# Editing a nanobody against a bacterial DUF6883 protein

The target was a bacterial protein containing a DUF6883 domain, and the sequence used may represent just one domain of it.

Target: MILPRSAEAVIDLTKLCDYCLNSEHPRGKHKARVFESSIGMTADHAEELSALILDGIRLGECYAGVEDMYGIRYFVDFTLHFREAAAEIRTAWIVRKSEGFPRLTTCYLK

Starting nanobody: DVQLQASGGGSVQAGGSLRLSCVASQNIFSKYASGWYRQVPGSQRERVALIGRKSINYAGSVEGRFTISRDNAKNSIYLQMNNLKPEDSAVYYCRAVGLRQYWGQGTQVTVSS

Co-folded model of the target and the binder:
């Protein structure tokens, strides 16, 4: 399936630069180190990663997760190309009941 | 709400140059990922150039020929396109990625051989 309303998906850049790509984050540092070691991507590339994710989810394979009190969660997996490297990325999304569009919760290379 | 206005397209012979401009209604280019995309009818929109706070990235097919730039005082980004080829013919769109995605309307570039 395709992520519902993927054209309206939003990414808070602080999620990328302060968490997903932040090698100093208590919980995210291992994910961030994989981005750097695998494809050379660091927090300096948060804006690029945001744009690449929004492009990739338009065609990426979407898996419905669970619904909870906050909304419905989804995963979208696709091949992320950066410079001369490529890796499989998992992106996690929530469609909050109050919002109706997908919002990125995390991402990491598989 | 943010609006993007793209301009500067036109017809040119192969080897020629064009400069595209994109003006935002608010000051967003200093903070957000911004860039140029192009689309030929029947194909997916292709990323051409992307500019962030600390990095610029080009599609391999345009590297060395195209230059993206930003003027924060004018709320604008630009695409200088040199040594144009017929395969560069497309509708070009500017984009800004903040909390939301913002797209300009397209501007047509046509390169004749």
């Amino acid at each position: 399936m395709i992520l519902p309303r993927s054209a309206e998906a939003v990414i808070d850049l602080t999620k990328l630069c302060d968490y997903c790509l932040n090698s100093e984050h208590p919980r995210g540092k291992h994910k961030a180190r994989v981005f750097e070691s695998s494809i050379g991507m660091t927090a300096d590339h948060a804006e690029e990663l945001s744009a690449l994710i929004l492009d990739g989810i338009r065609l990426g394979e979407c898996y419905a997760g669970v619904e909870d009190m906050y909304g419905i969660r989804y995963f979208v997996d696709f091949t992320l190309h950066f410079r001369e490297a490529a890796a499989e990325i998992r992106t996690a999304w929530i469609v909050r009941k109050s919002e109706g569009f997908p919002r990125l919760t995390t991402c990491y290379l598989k | 709400d943010v609006q993007l206005q793209a301009s500067g397209g036109g017809s040119v012979q192969a080897g020629g140059s064009l400069r595209l401009s994109c003006v935002a209604s608010q000051n967003i280019f200093s903070k957000y990922a911004s860039g140029w995309y192009r689309q030929v009818p029947g194909s997916q929109r292709e990323r051409v150039a992307l500019i962030g706070r600390k990095s610029i990235n080009y599609a391999g097919s345009v590297e060395g020929r195209f230059t993206i730039s930003r003027d924060n005082a004018k709320n604008s980004i630009y695409l200088q396109m040199n040594n144009l080829k017929p395969e560069d013919s497309a509708v070009y769109y500017c984009r800004a990625v903040g909390l939301r995605q913002y797209w300009g309307q397209g501007t047509q570039v046509t390169v004749s051989s």

The site centred on a helical stretch of the target running from E47 to L59, including the acidic residues E47, E48 and D55. Around it lay loop residues A7 to D12, D44 and H45, and strand residues H81 and F82. Numbering runs sequentially along each chain and follows no antibody scheme.

All structures and effects on binding described here came from a prediction model, not from laboratory tests. Each round edited the parent, meaning the best nanobody so far, which was replaced only by a variant that outranked it.

## Round 1: K54F

With K54F in CDR2, the complex was predicted to be far less stable. The lysine had formed a salt bridge with target D44, and the variant found no reliable binding pose. A neutral aromatic ring was probably a poor partner for that carboxylate.

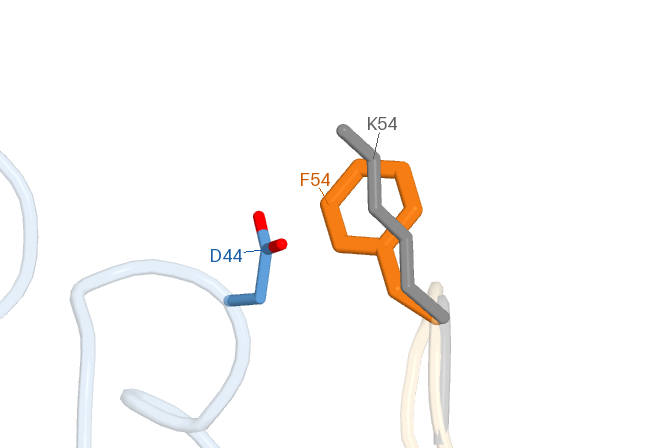
K54F is overlaid on the parent's pose near target D44, with the old side chain gray, the new one orange and target residues blue. Throughout, dashed lines are the polar contacts of just the one model drawn; only those that persist from model to model count as bonds in the text.

## Round 2: S55G

The S55G variant's predicted affinity stayed about level with the parent's. This CDR2 serine had hydrogen-bonded to target E48, which glycine only grazed, so the bond apparently contributed little. Serine stayed.

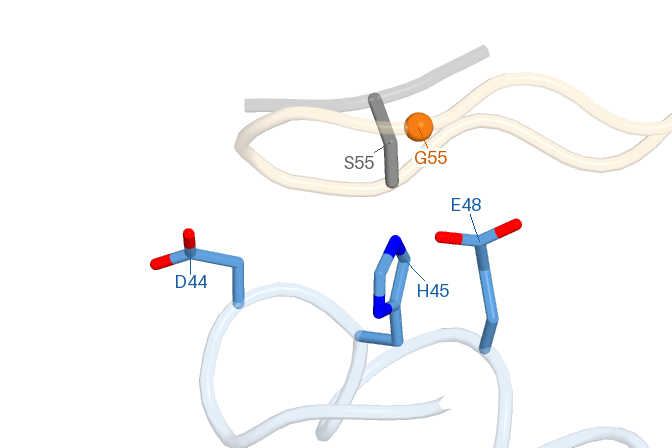
S55G is shown with target D44, H45 and E48.

## Round 3: G52I

The computed effect of G52I on affinity was strongly detrimental. The CDR2 glycine had made no lasting contact, and with isoleucine the model could not place the binder confidently. The nonpolar side chain may have been too bulky for the space beside the acidic helix.

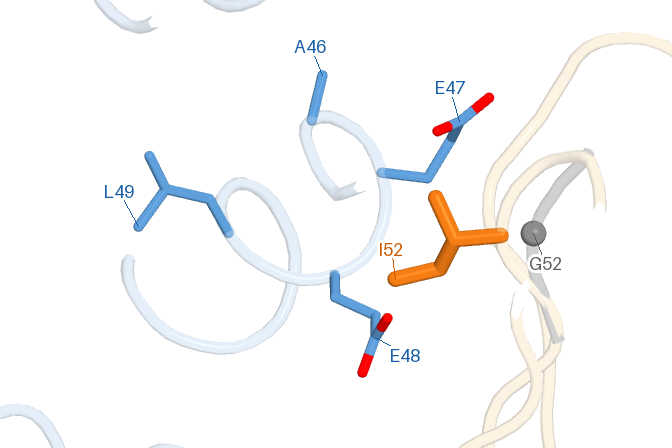
G52I is overlaid on the parent's pose near target A46, E47, E48 and L49.

## Round 4: G52T

Once the binder acquired G52T, the modelled complex became more stable. Threonine packed against target E47 and E48, and binder R53 gained a backbone hydrogen bond to E47. Smaller and more polar than isoleucine, it seemed to fill the gap without crowding. The variant became the parent.

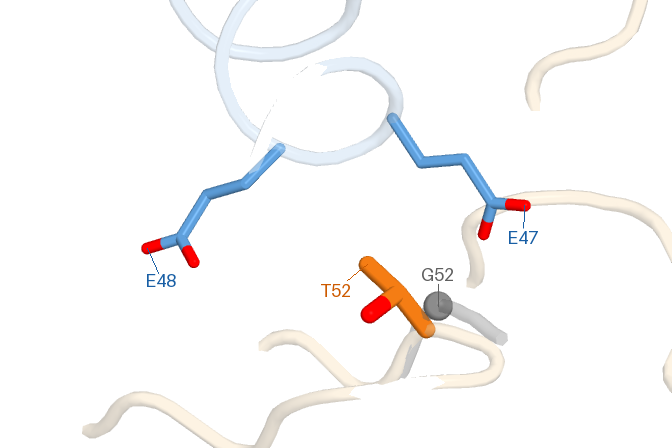
G52T is shown with target E47 and E48.

## Round 5: R95D

The R95D variant's expected affinity sank far below the parent's. This CDR3 arginine had formed a salt bridge with target D55. Aspartate would set one negative charge against another, a plausible reason why no dependable pose emerged.

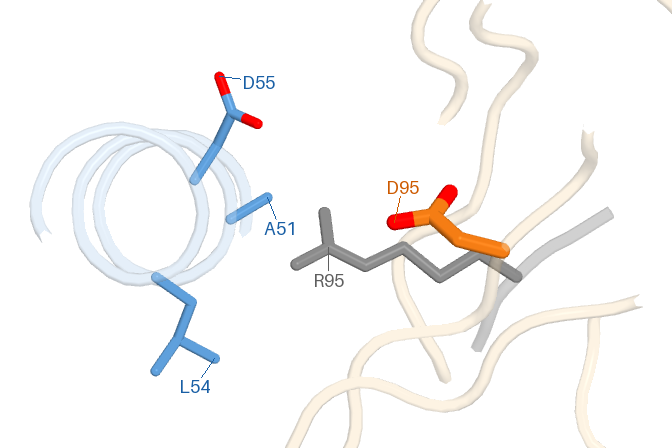
R95D is shown with target A51, L54 and D55.

## Round 6: R95V

For R95V, the predicted effect was severely detrimental, again without a convincing pose. Valine brought no repelling charge, so simply losing the bridge to target D55 appeared costly in this parent.

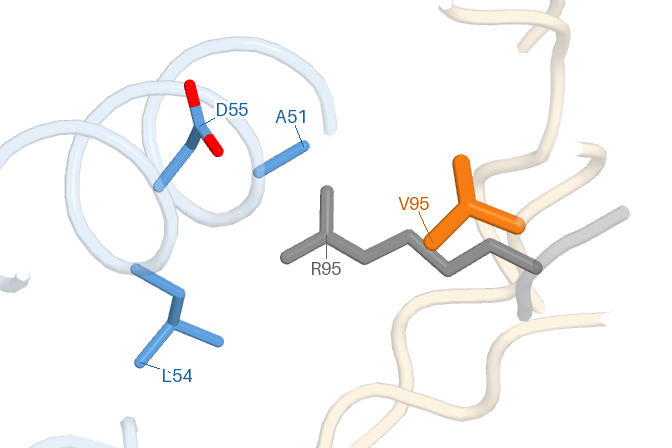
R95V is shown with target A51, L54 and D55.

## Round 7: N57M

With N57M in CDR2, the complex was computed to be more stable. Asparagine had hydrogen-bonded to target E48, whereas methionine packed against both E48 and F82, and binder T52 gained a hydrogen bond to E48. The long, flexible side chain probably helped by reaching the aromatic ring. The edit was carried forward.

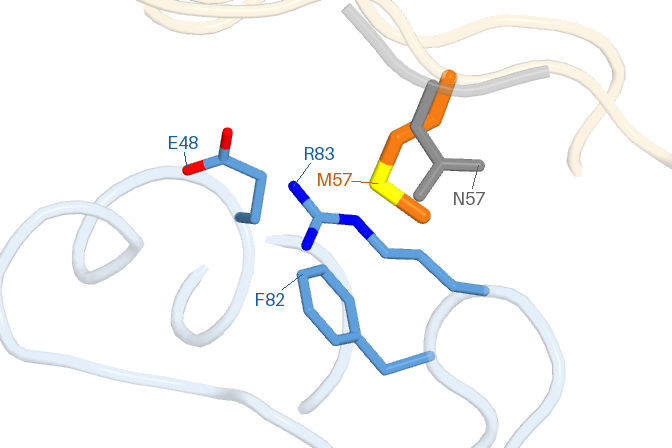
N57M is shown with target E48, F82 and R83.

## Round 8: R53N

The R53N variant's predicted affinity fell below the parent's. Asparagine kept this CDR2 position's backbone hydrogen bond to target E47 but lost the packing and salt bridge. Arginine's length and charge both seemed useful here.

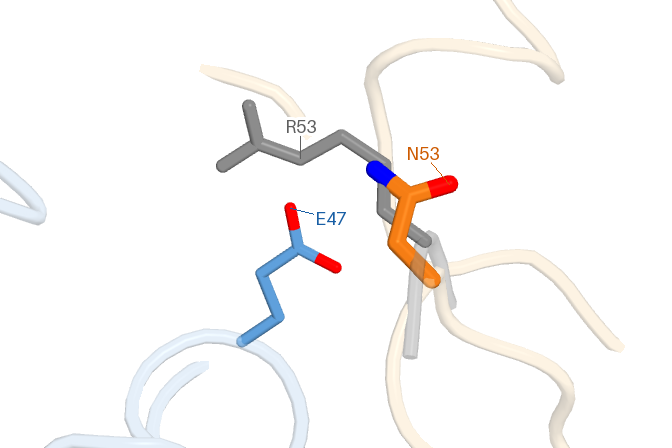
R53N is shown with target E47.

## Round 9: A33L, R95I and G98S

Together, A33L, R95I and G98S had a strongly detrimental modelled effect and left the pose uncertain. In the parent, A33 of CDR1 had only brushed target E47, and G98 of CDR3 target I11. Losing the R95 bridge to target D55 was a likely cause, though the edits could not be separated.

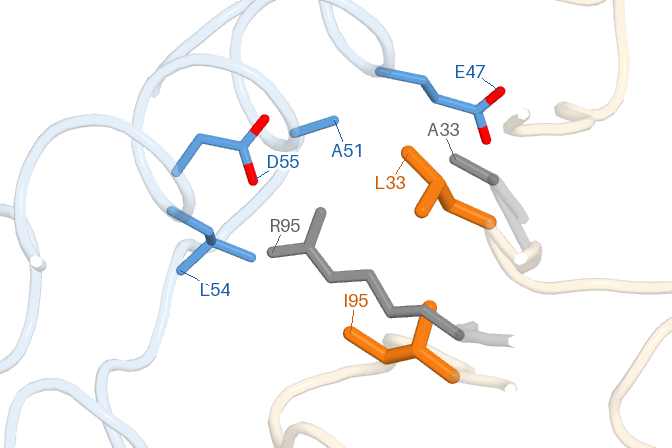
A33L and R95I are shown with target E47, A51, L54 and D55.

## Round 10: T52H

Given T52H, the complex was expected to be far less stable. Threonine had nestled against target E47 and E48 and hydrogen-bonded to the latter, while histidine yielded no credible pose. As with isoleucine, the side chain was probably too large.

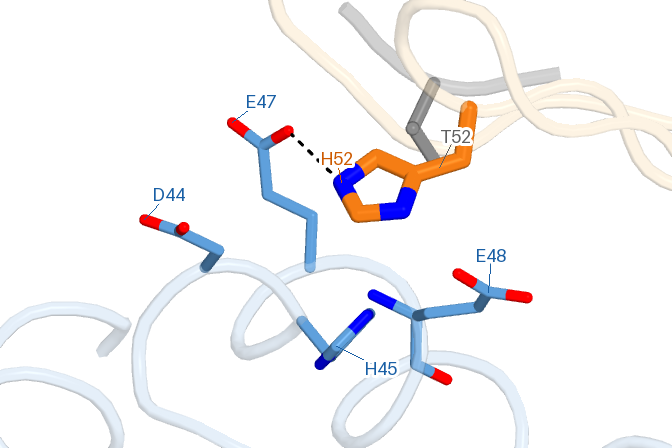
T52H is shown with target D44, H45, E47 and E48.

## Round 11: R53E, K54H and R95N

The variant carrying R53E, K54H and R95N dropped far below the parent in predicted affinity and had no trustworthy pose. The edits removed the positive partners of target E47, D44 and D55, respectively, and put a like charge near E47. Their individual costs remained unknown.

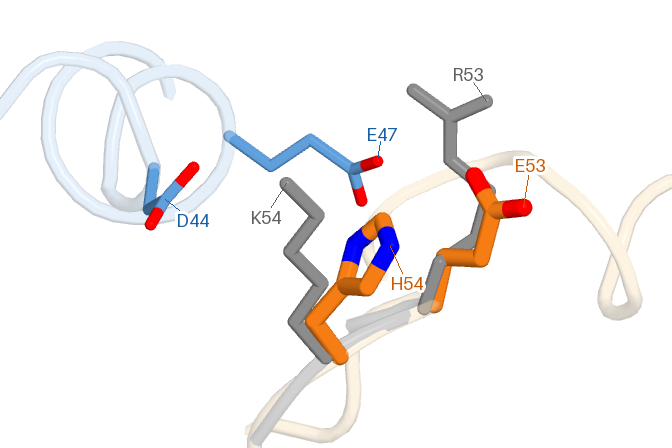
K54H and R53E are overlaid on the parent's pose near target D44 and E47.

## Round 12: K54R

K54R had essentially no expected effect on affinity. Arginine preserved the salt bridge to target D44, adding packing and a hydrogen bond to its backbone. Positive charge seemed to matter more than these extras, and lysine stayed.

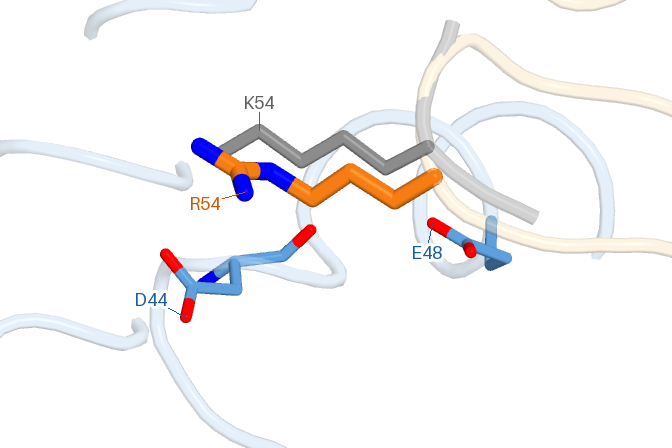
K54R is shown with target D44 and E48.

## Round 13: R95Y

With R95Y, the predicted complex was less stable. Tyrosine gave up the bridge to target D55 and merely skimmed target L54, while binder L50 lost its packing on target E48. The ring apparently offered too little in exchange.

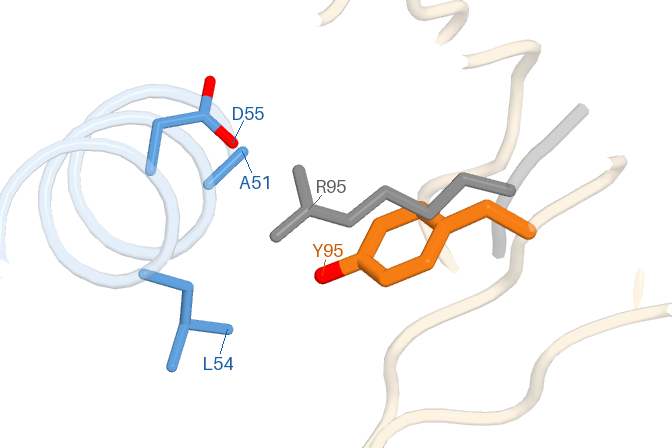
R95Y is shown with target A51, L54 and D55.

## Round 14: S55H

The S55H variant's computed affinity rose above the parent's. Histidine hydrogen-bonded to target E48 as serine had, but also packed against target D44, H45 and E48, which probably explained the gain. A backbone hydrogen bond to target E47 shifted from binder R53 to A33. This variant became the parent.

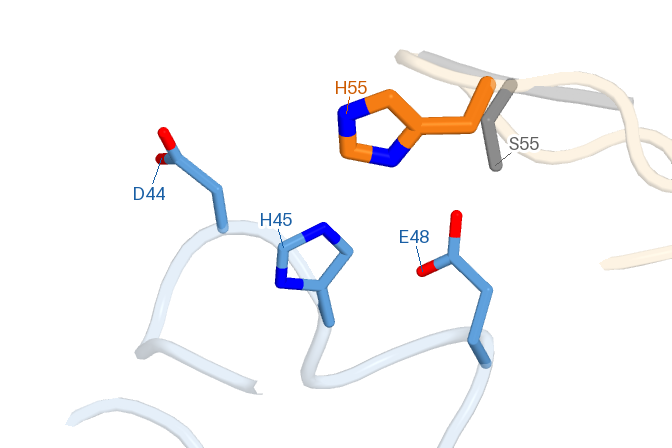
S55H is shown with target D44, H45 and E48.

## Round 15: K31T, K54R and Q101T

The combination of K31T, K54R and Q101T was predicted to be highly detrimental. Position 31 in CDR1 only grazed target E47 before and after, and R54 kept the bridge to target D44. In CDR3, threonine lost most of glutamine's packing on target L54. K54R alone had been neutral in an earlier parent, so suspicion fell on the other edits, but the contacts hardly explained so large a drop.

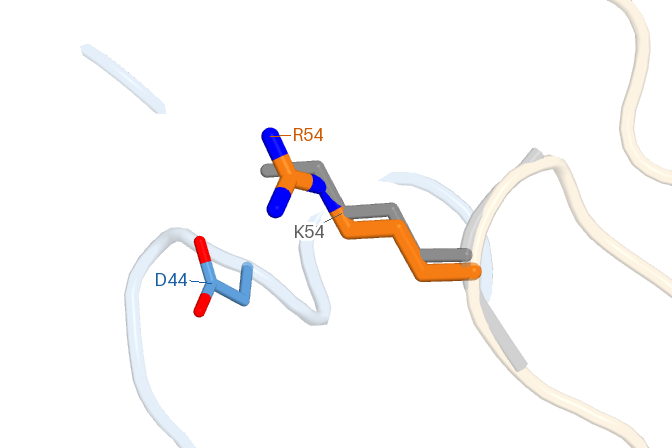
K54R is shown with target D44.

## Round 16: L99V

With L99V in CDR3, the modelled complex was about as stable as before. Leucine had rested on target V10 and D12, whereas valine made only faint contact with V10. That packing appeared dispensable, but the parent remained unchanged.

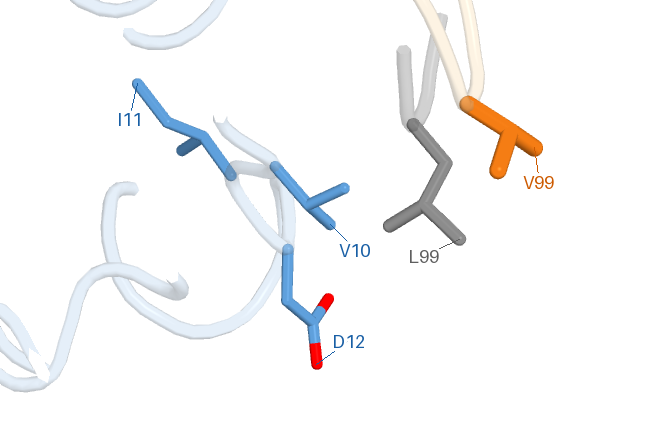
L99V is shown with target V10, I11 and D12.

## Round 17: M57V

The M57V variant's expected affinity fell below the parent's. Valine lost the packing on target F82 and only brushed target E48 and R83, while binder T52 and H55 lost their hydrogen bonds to E48. Hydrophobicity without methionine's reach seemed insufficient.

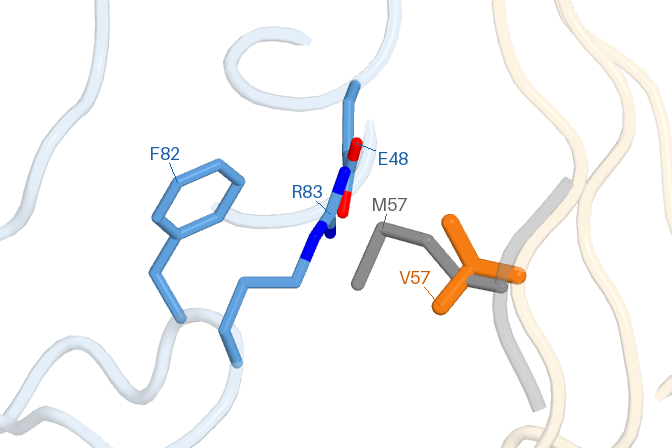
M57V is shown with target E48, F82 and R83.

## Round 18: T52A, H55S and V97Y

The joint effect of T52A, H55S and V97Y on computed affinity was strongly detrimental. Alanine lost threonine's contacts with target E48, and serine lost histidine's packing. In CDR3, tyrosine packed on target A51 and L54, which valine had touched lightly, but binder L99 lost its packing on target V10. Undoing earlier CDR2 gains probably contributed, and tyrosine's own effect was unresolved.

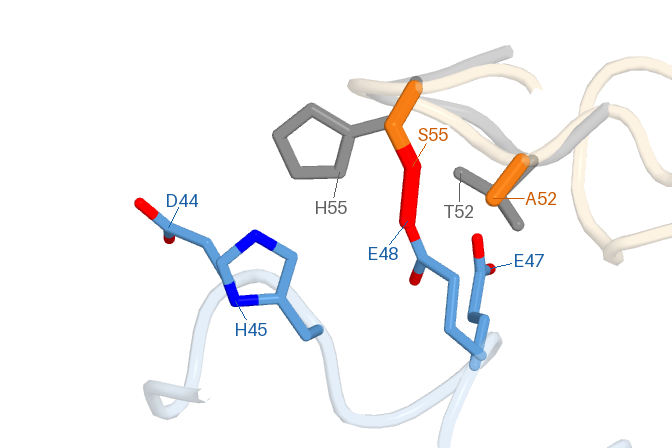
H55S and T52A are shown with target D44, H45, E47 and E48.

## Round 19: Y32R, R95L and G98D

When the binder acquired Y32R, R95L and G98D, the complex was predicted to be more stable, and all three were kept. In CDR1, tyrosine had scarcely reached target E47. Arginine packed on target L13 and E47 and hydrogen-bonded to target S50 and the I11 backbone. D98, like glycine, only grazed I11, and L95 made no persistent contact.

Target D55 lost its salt bridges with binder R95 and R47 and its hydrogen bond with binder Y37. However, framework R45 now bridged to it and packed on target R58. This new partner and the R32 contacts may explain why R95 could now be spared, although no variant isolated any of these edits.

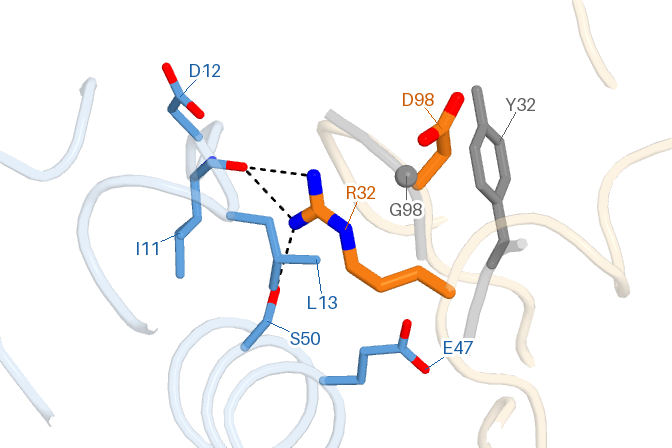
Y32R and G98D are shown with target I11, D12, L13, E47 and S50.

## What this target wants

The best design overall came from round 19 and carried Y32R, G52T, S55H, N57M, R95L and G98D. Its interface was modelled with confidence, and it ranked far above the starting nanobody.

Final nanobody: DVQLQASGGGSVQAGGSLRLSCVASQNIFSKRASGWYRQVPGSQRERVALITRKHIMYAGSVEGRFTISRDNAKNSIYLQMNNLKPEDSAVYYCLAVDLRQYWGQGTQVTVSS

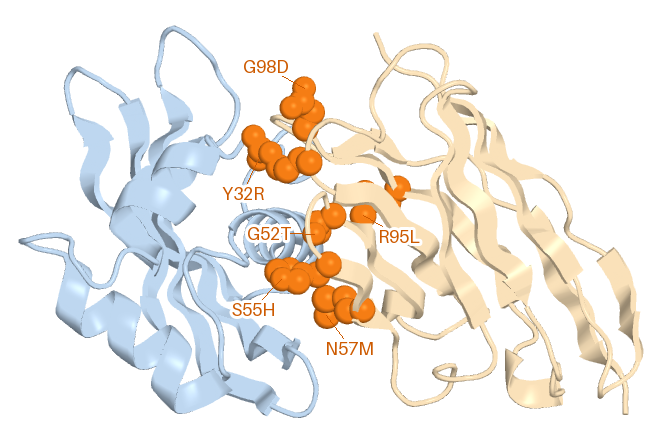
The final complex is shown with the target pale blue, the binder pale orange and the side chains that differ from the start as orange spheres.

The predictions favored positive partners for the target's acidic residues: arginine at binder position 53 for E47, lysine or arginine at 54 for D44, and an arginine for D55, supplied first by position 95 and finally by 45. Around target E48, they favored a small, polar threonine at 52, a histidine with a broad packing surface at 55, and a methionine at 57 long enough to reach target F82. Arginine at 32, reaching target I11 and S50, was supported only as part of a combination, as was keeping glutamine at 101. Position 99 tolerated a smaller side chain.

The predictions argued against bulk at 52, a short side chain at 57, loss of positive charge at 53 or 54, and removal of R95 unless target D55 gained another partner.